The target is the UPF0250 protein CMP95_11285 from Gammaproteobacteria, or possibly one domain of it. Its binding site is a sheet of strands with exposed hydrophobic side chains, bordered by basic residues, a polar loop and the N-terminal tail.

Target sequence: MNNRIPLENLKIQFPCEYPIKVIGTTSPKFFMTVMQILLKYDPSLSLAKTSERMSREGKYTSITFQFFAQGEQQLKSMFAELKNCSMVRLVL

The starting design was a helical minibinder of 87 residues: SKRELLLDLLDDFEEILEFAKKNPVDFNDIIEFAKDMMSKVDPENGKKIVNELLAKGEYEAGPGNEIKAMEIFIKLIIEYIKKLLSQ

This is the structural model for those sequences.
């Protein structure tokens, strides 16, 4: 969570539900790849905790996950792995 | 098409704005995303436009007010995209 600055006065108290938004290139494996990464850090994650929007041309997909965050190191490692994924264009 | 890209980017930046109001975000990631996307819209001037809008947000927010500057910047990106769509 390097240099993360909330736009409002929001303090993070772990453990908590932490919404993760991932925008990336649409492919047959995009959702599965992102989901597999997130499951390594939150095994409780399920499809019921996800929402998805595809772009009008089908080139990008935006997925939001309600991730169970247990600490700063867990989040930092998860963000680093997502950012290293070539299909991912933005992780929030 | 560029119009469809602009409509998608409008949706993306509106979602980013609303998400960032409630959740911590990395401001630099948003800036780099904006530069990448606006370069797809306008390869010659896209990054310059983003830098100009960022500077506007910083000016309007005042010194040392990074949070407000980021909010204004994202709103300026949204308005710029709307302006392009109105053409």

All structures and binding outcomes described here were computed, not measured.

In the starting model, binder Ile16, Phe19, Val25, Ile30 and Phe33 covered the patch around target Leu90 and Leu92. Along the first helix, binder Asp8 and Asp11 met the target loop at Ser55 and Arg56, while Asp12 and Glu15 formed salt bridges to the sheet. Each mutant was made from, and compared with, the best design so far, called the parent.

## Mutant 1: D8L+L17A

All told, the D8L+L17A mutant was predicted to bind far more weakly than the parent. Binder Asp8 had rested against target Ser55 and hydrogen-bonded to the backbone of Arg56, whereas Leu17 had no lasting contact. The mutant could not be placed reliably on the target. Leucine's side chain cannot accept a hydrogen bond, which makes D8L the likelier cause, though L17A may have loosened the binder's fold.

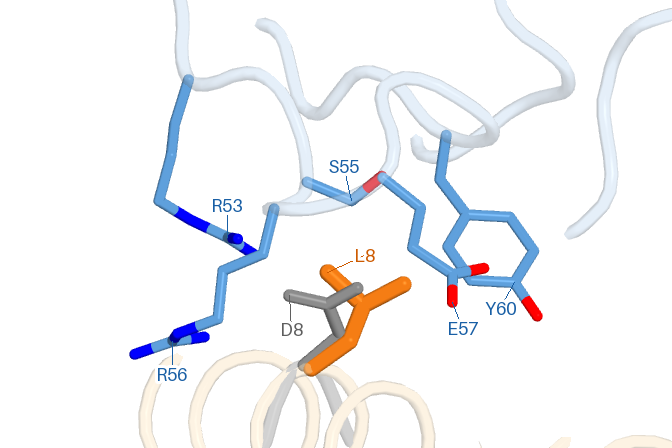
D8L, with the mutant laid onto the parent's pose, showing the old side chain in gray, the new one in orange and target residues including Ser55 and Arg56 in blue. These views use one predicted model apiece and draw its polar contacts as dashes; a bond that most other predictions lack is treated as absent in the text.

## Mutant 2: E4Y+K22Y+V25W

The E4Y+K22Y+V25W mutant showed poorer predicted binding. Binder Tyr4 removed a negative charge beside target Glu57, and Tyr22 only grazed target Ile12 and Tyr18. Trp25 lost the contact that valine had made with target Leu92, and binder Glu15 lost its hydrogen bond to target Ser62. Tryptophan may have been too bulky for valine's place, outweighing any relief from repulsion.

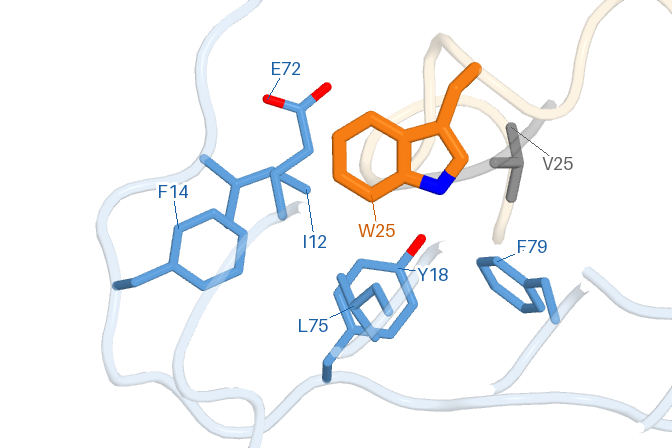
V25W near target Phe14, Tyr18 and Phe79, with the parent laid onto the new pose.

## Mutant 3: E15I+D29Q+I67V

Given E15I+D29Q+I67V, the mutant was expected to fall short of the parent in binding. Binder Glu15 had paired with target Lys21 and Arg53 and hydrogen-bonded to Ser62. Binder Asp29 had paired with target Lys83, and Ile67 had touched target Ile5. No dependable pose emerged, but removing acids that faced basic residues is a plausible cause.

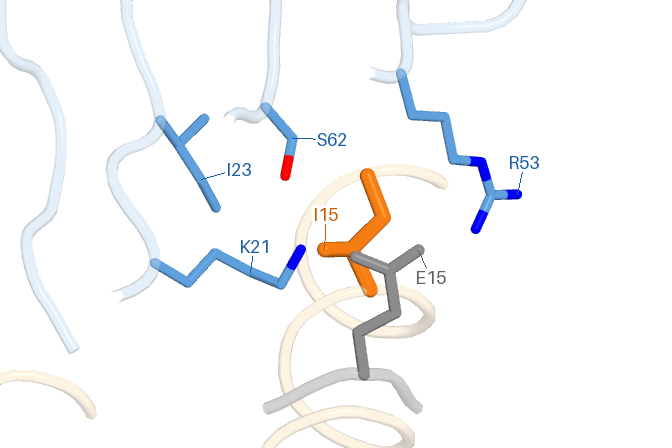
E15I beside target Lys21, Arg53 and Ser62.

## Mutant 4: L7I+F19I+A20V

The computed result for L7I+F19I+A20V was weaker binding. Binder Phe19 had spanned target Pro19, Ile20, Lys21 and Leu92, Leu7 had leaned on target Arg56, and Ala20 had no regular partner. The new pose was uncertain. Isoleucine may not cover the same surface as an aromatic ring, and all three replacements were beta-branched, a shape that tends to destabilize helices.

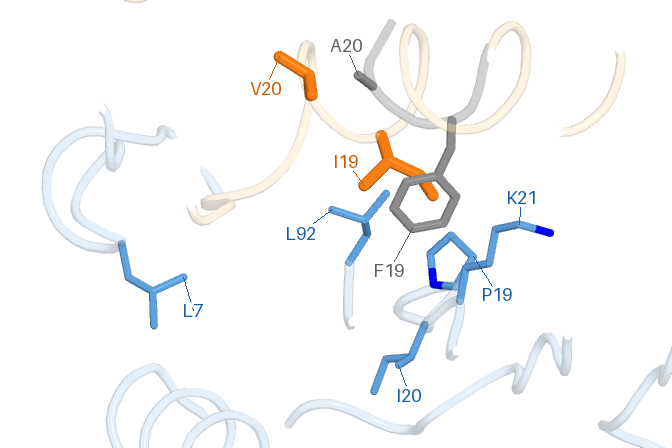
F19I+A20V near target Pro19, Ile20, Lys21 and Leu92.

## Mutant 5: S1R+D8T+E15D

Overall, the S1R+D8T+E15D mutant was modelled as binding more weakly. Binder Ser1 had made no stable contact, but Asp8 and Glu15 had held the target's loop and sheet. Without a trustworthy pose, the reason can only be inferred: threonine lacks aspartate's charge, and Asp15 may have been too short to reach target Lys21 and Ser62.

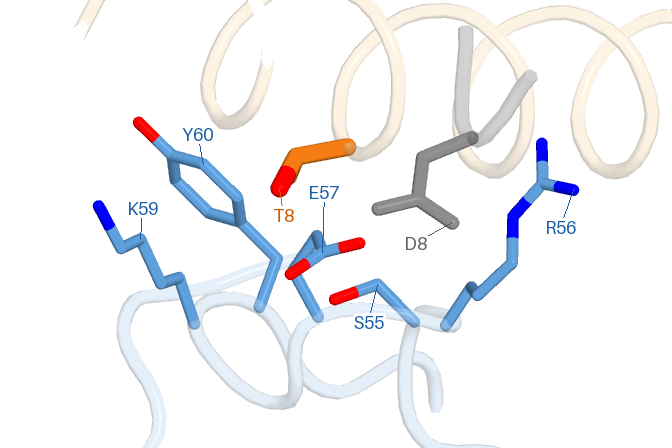
D8T beside target Ser55, Arg56, Glu57 and Lys59.

## Mutant 6: L7Y+E66L

The L7Y+E66L mutant showed far better predicted binding and became the parent. Binder Tyr7 lay against target Arg56, as leucine had, and Leu66 brushed target Arg4, where glutamate had made no steady contact. Binder Leu5 and Asp8 gained contact with target Lys59, and Asp8 added a hydrogen bond to the backbone of target Gly58. Binder Asp12 lost its salt bridge to target Arg53. A closer fit to the loop may have helped, but neither change can be credited alone.

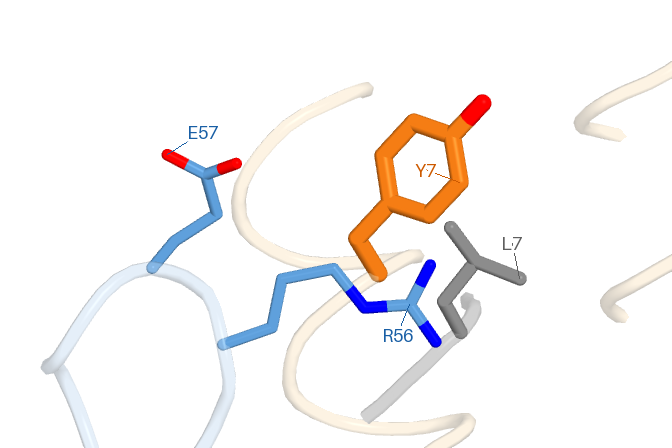
L7Y beside target Arg56 and Glu57.

## Mutant 7: D8H+N28H+F33R

With D8H+N28H+F33R, binding was expected to fall far short of the parent's. Binder Asp8 had hydrogen-bonded to target Ser55 and the backbone from Arg56 to Lys59, an arrangement well suited to a small carboxylate. Binder Asn28 had bonded to target Arg4, and Phe33 had covered target Arg89 and Leu90. The mutant found no convincing pose. Histidine probably fitted the loop badly, and Arg33 may have been repelled by target Arg89.

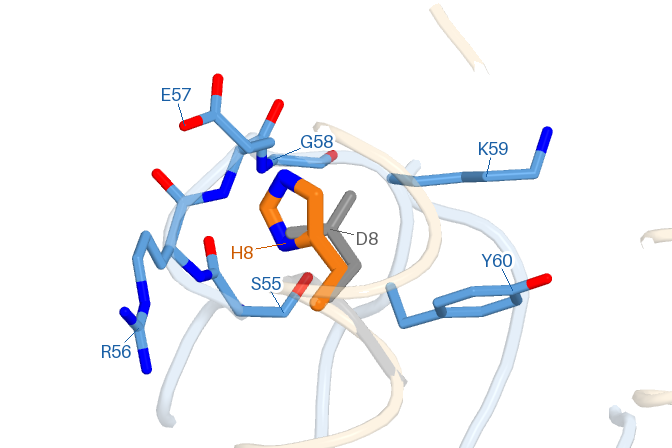
D8H against target Ser55 through Tyr60, with the mutant laid onto the parent's pose.

## Mutant 8: D12L+D36E+E60K

Tighter binding was computed for D12L+D36E+E60K, and all three changes were carried forward. Binder Leu12 kept aspartate's contact with target Tyr60 and also reached Ile23, putting a nonpolar side chain against a largely nonpolar surface. The longer Glu36 turned a glancing contact with target Arg89 into a salt bridge. Binder position 60 stayed clear of the target. Either new interaction could have contributed.

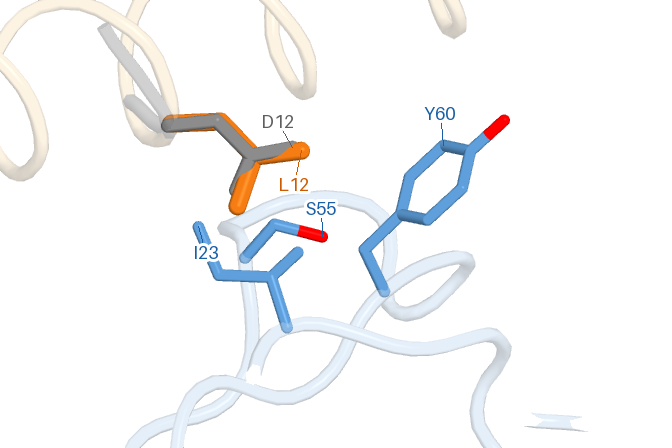
D12L beside target Ile23, Ser55 and Tyr60.

## Mutant 9: E58D+L66E

All told, the E58D+L66E mutant was predicted to bind about as well as the parent, which was retained. Binder Glu58 had skimmed target Met1, and Leu66 had rested on target Asn3. Both new acids formed salt bridges with target Arg4, and Glu66 also touched target Ile5. Such pairs on an exposed tail may gain little over contact with water.

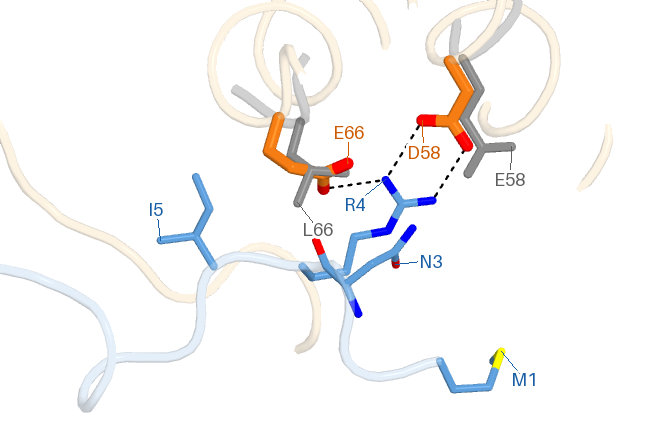
E58D+L66E near target Met1, Asn3, Arg4 and Ile5.

## Mutant 10: Y7K+K40L

The Y7K+K40L mutant showed essentially unchanged binding in the prediction and was not kept. Binder Lys7 preserved the contact with target Arg56 and added Glu57, while position 40 only grazed target Tyr60 before and after. An aromatic ring at position 7 thus appeared unnecessary in this parent.

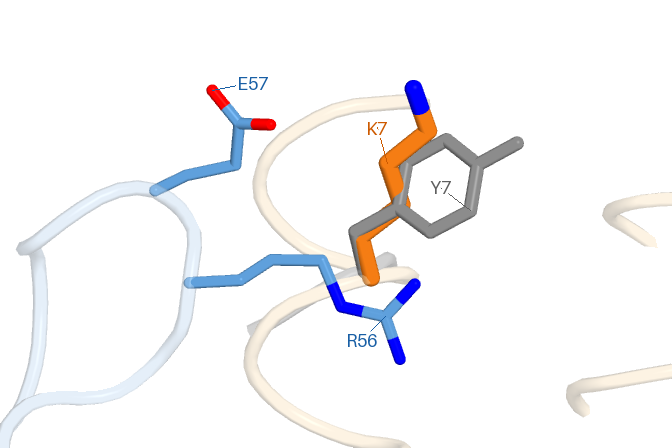
Y7K beside target Arg56 and Glu57.

## Mutant 11: N28S+F33M+L54I

Given N28S+F33M+L54I, the mutant was expected to bind far less well than the parent. Binder Met33 still touched target Leu90 but lost phenylalanine's contact with Arg89, and binder Pro24 came away from target Tyr18. New contacts from binder Asp8 and Leu9 did not compensate. Position 28 remained marginal and position 54 made no stable contact, so suspicion falls on losing the broad, rigid ring, although L54I could have disturbed the fold.

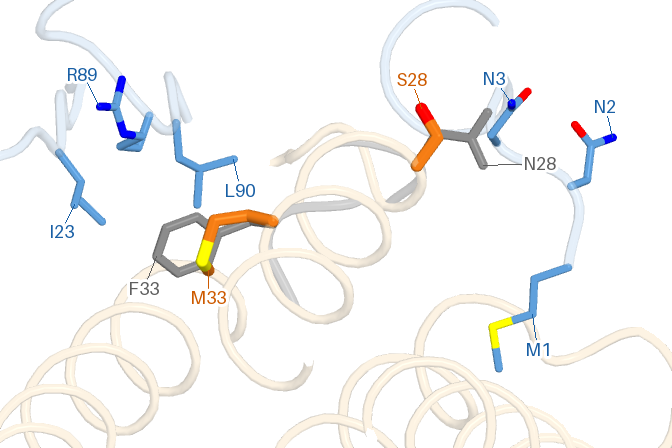
N28S+F33M with target Asn3, Ile23, Arg89 and Leu90.

## Mutant 12: F27Y+L66M

For F27Y+L66M, computed binding was about the same, and the parent stayed. Binder Tyr27 touched target Asn3 more lightly than phenylalanine had, while Met66 took over leucine's contact with that residue. This edge of the interface seemed to tolerate side chains of similar size.

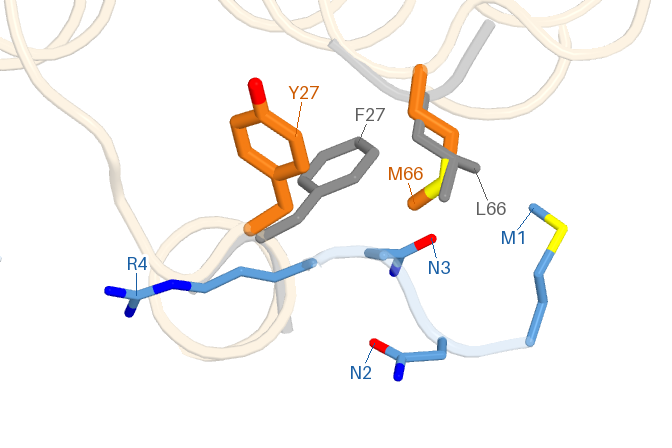
F27Y+L66M beside target Met1 through Arg4.

## Mutant 13: F27G+E36W

On balance, the F27G+E36W mutant was predicted to bind more weakly. Binder Gly27 barely reached target Asn3 and Arg4, where phenylalanine had packed against Asn3. Trp36 traded the salt bridge with target Arg89 for packing against Arg89 and Tyr60, and binder Pro24 again lost target Tyr18. Glycine may have loosened the start of the second helix and the preceding loop, though tryptophan's bulk could also have shifted the fit.

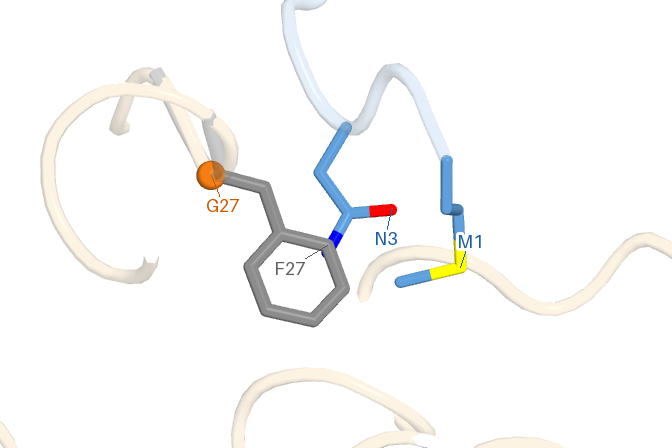
F27G near target Met1 and Asn3.

## Mutant 14: E36K+L66R

The E36K+L66R mutant showed little difference in predicted binding and was set aside. Binder Lys36 lost the salt bridge to target Arg89, and Arg66 lost the contact with target Asn3. Both interactions therefore looked dispensable, which points indirectly to Leu12 as the main source of the gain in mutant 8.

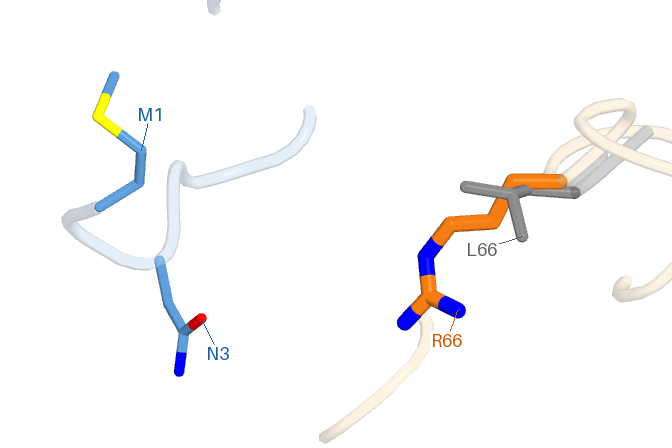
L66R near target Met1 and Asn3.

## Mutant 15: Y7L+E36D+K40L

With Y7L+E36D+K40L, the mutant was expected to roughly equal the parent in binding, and did not replace it. Binder Leu7 lay against target Arg56 and Glu57, Asp36 no longer reached target Arg89, and Leu40 brushed target Tyr60 as lysine had. Each change from mutant 6 had now been reversed, alongside others, without clear cost, so the contacts leave that large gain unexplained.

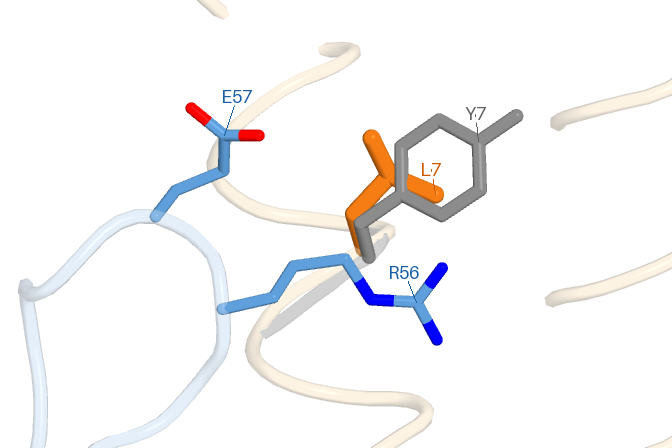
Y7L beside target Arg56 and Glu57.

## Mutant 16: D26S+N28F

Binding computed for D26S+N28F was practically unaltered, and the parent stood. Binder Ser26 gave up aspartate's salt bridge with target Arg4 and only skimmed Asn3. Phe28, like the asparagine before it, hardly touched the tail. Once more, a charge pair with target Arg4 seemed to matter little.

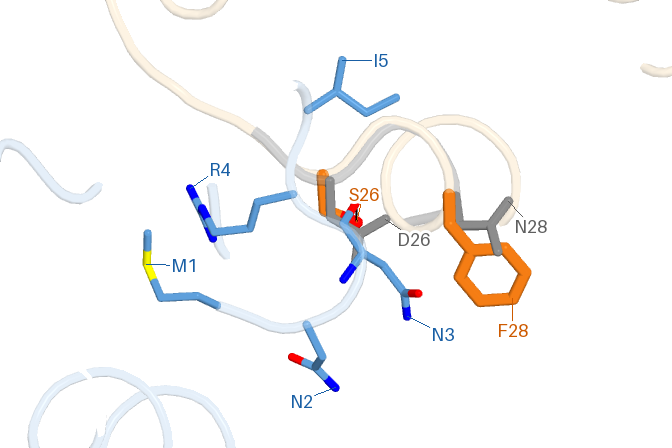
D26S+N28F beside target Met1 through Ile5.

## What the target wants from a binder

The best design was mutant 8, which carried L7Y+D12L+D36E+E60K+E66L and was predicted to bind far better than the starting design, with a confidently modelled interface.

Final sequence: SKRELLYDLLDLFEEILEFAKKNPVDFNDIIEFAKEMMSKVDPENGKKIVNELLAKGEYKAGPGNLIKAMEIFIKLIIEYIKKLLSQ

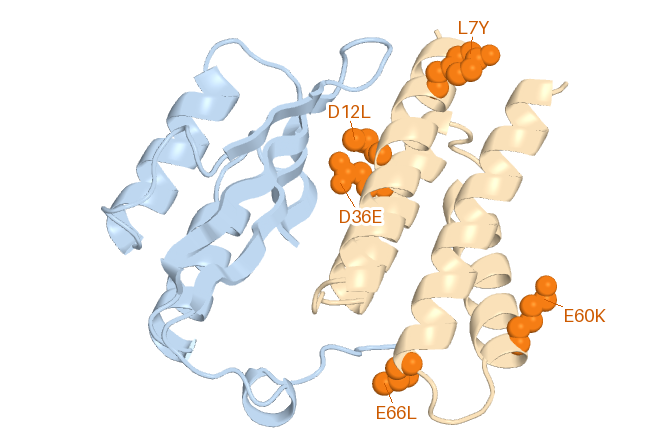
The final complex, with the target in pale blue, the binder in pale orange and side chains that differ from the start as orange spheres.

The predictions favor a hydrophobic center with well-placed acids around it. Binder Leu12, Ile16, Val25 and Ile30 supplied aliphatic packing across target Ile23, Tyr60, Leu90 and Leu92. Aromatic rings flanked them, with Phe19 by target Pro19 and Phe33 on target Arg89 and Leu90, while Pro24 rested on target Tyr18. Among the binder's acids, Asp8 gripped the backbone of the target loop, and Glu15 reached target Lys21 and Ser62. Asp11 and Asp29 paired with target Arg56 and Lys83, respectively.

The predictions argue against replacing binder Asp8, shortening or neutralizing Glu15, removing the rings at 19 and 33, enlarging Val25 to tryptophan or placing glycine at 27. Each of these came with other changes, so the individual blame is inferred. Binder positions 7, 36, 40 and 66 accepted varied side chains, and extra salt bridges to the target's tail brought no clear predicted benefit.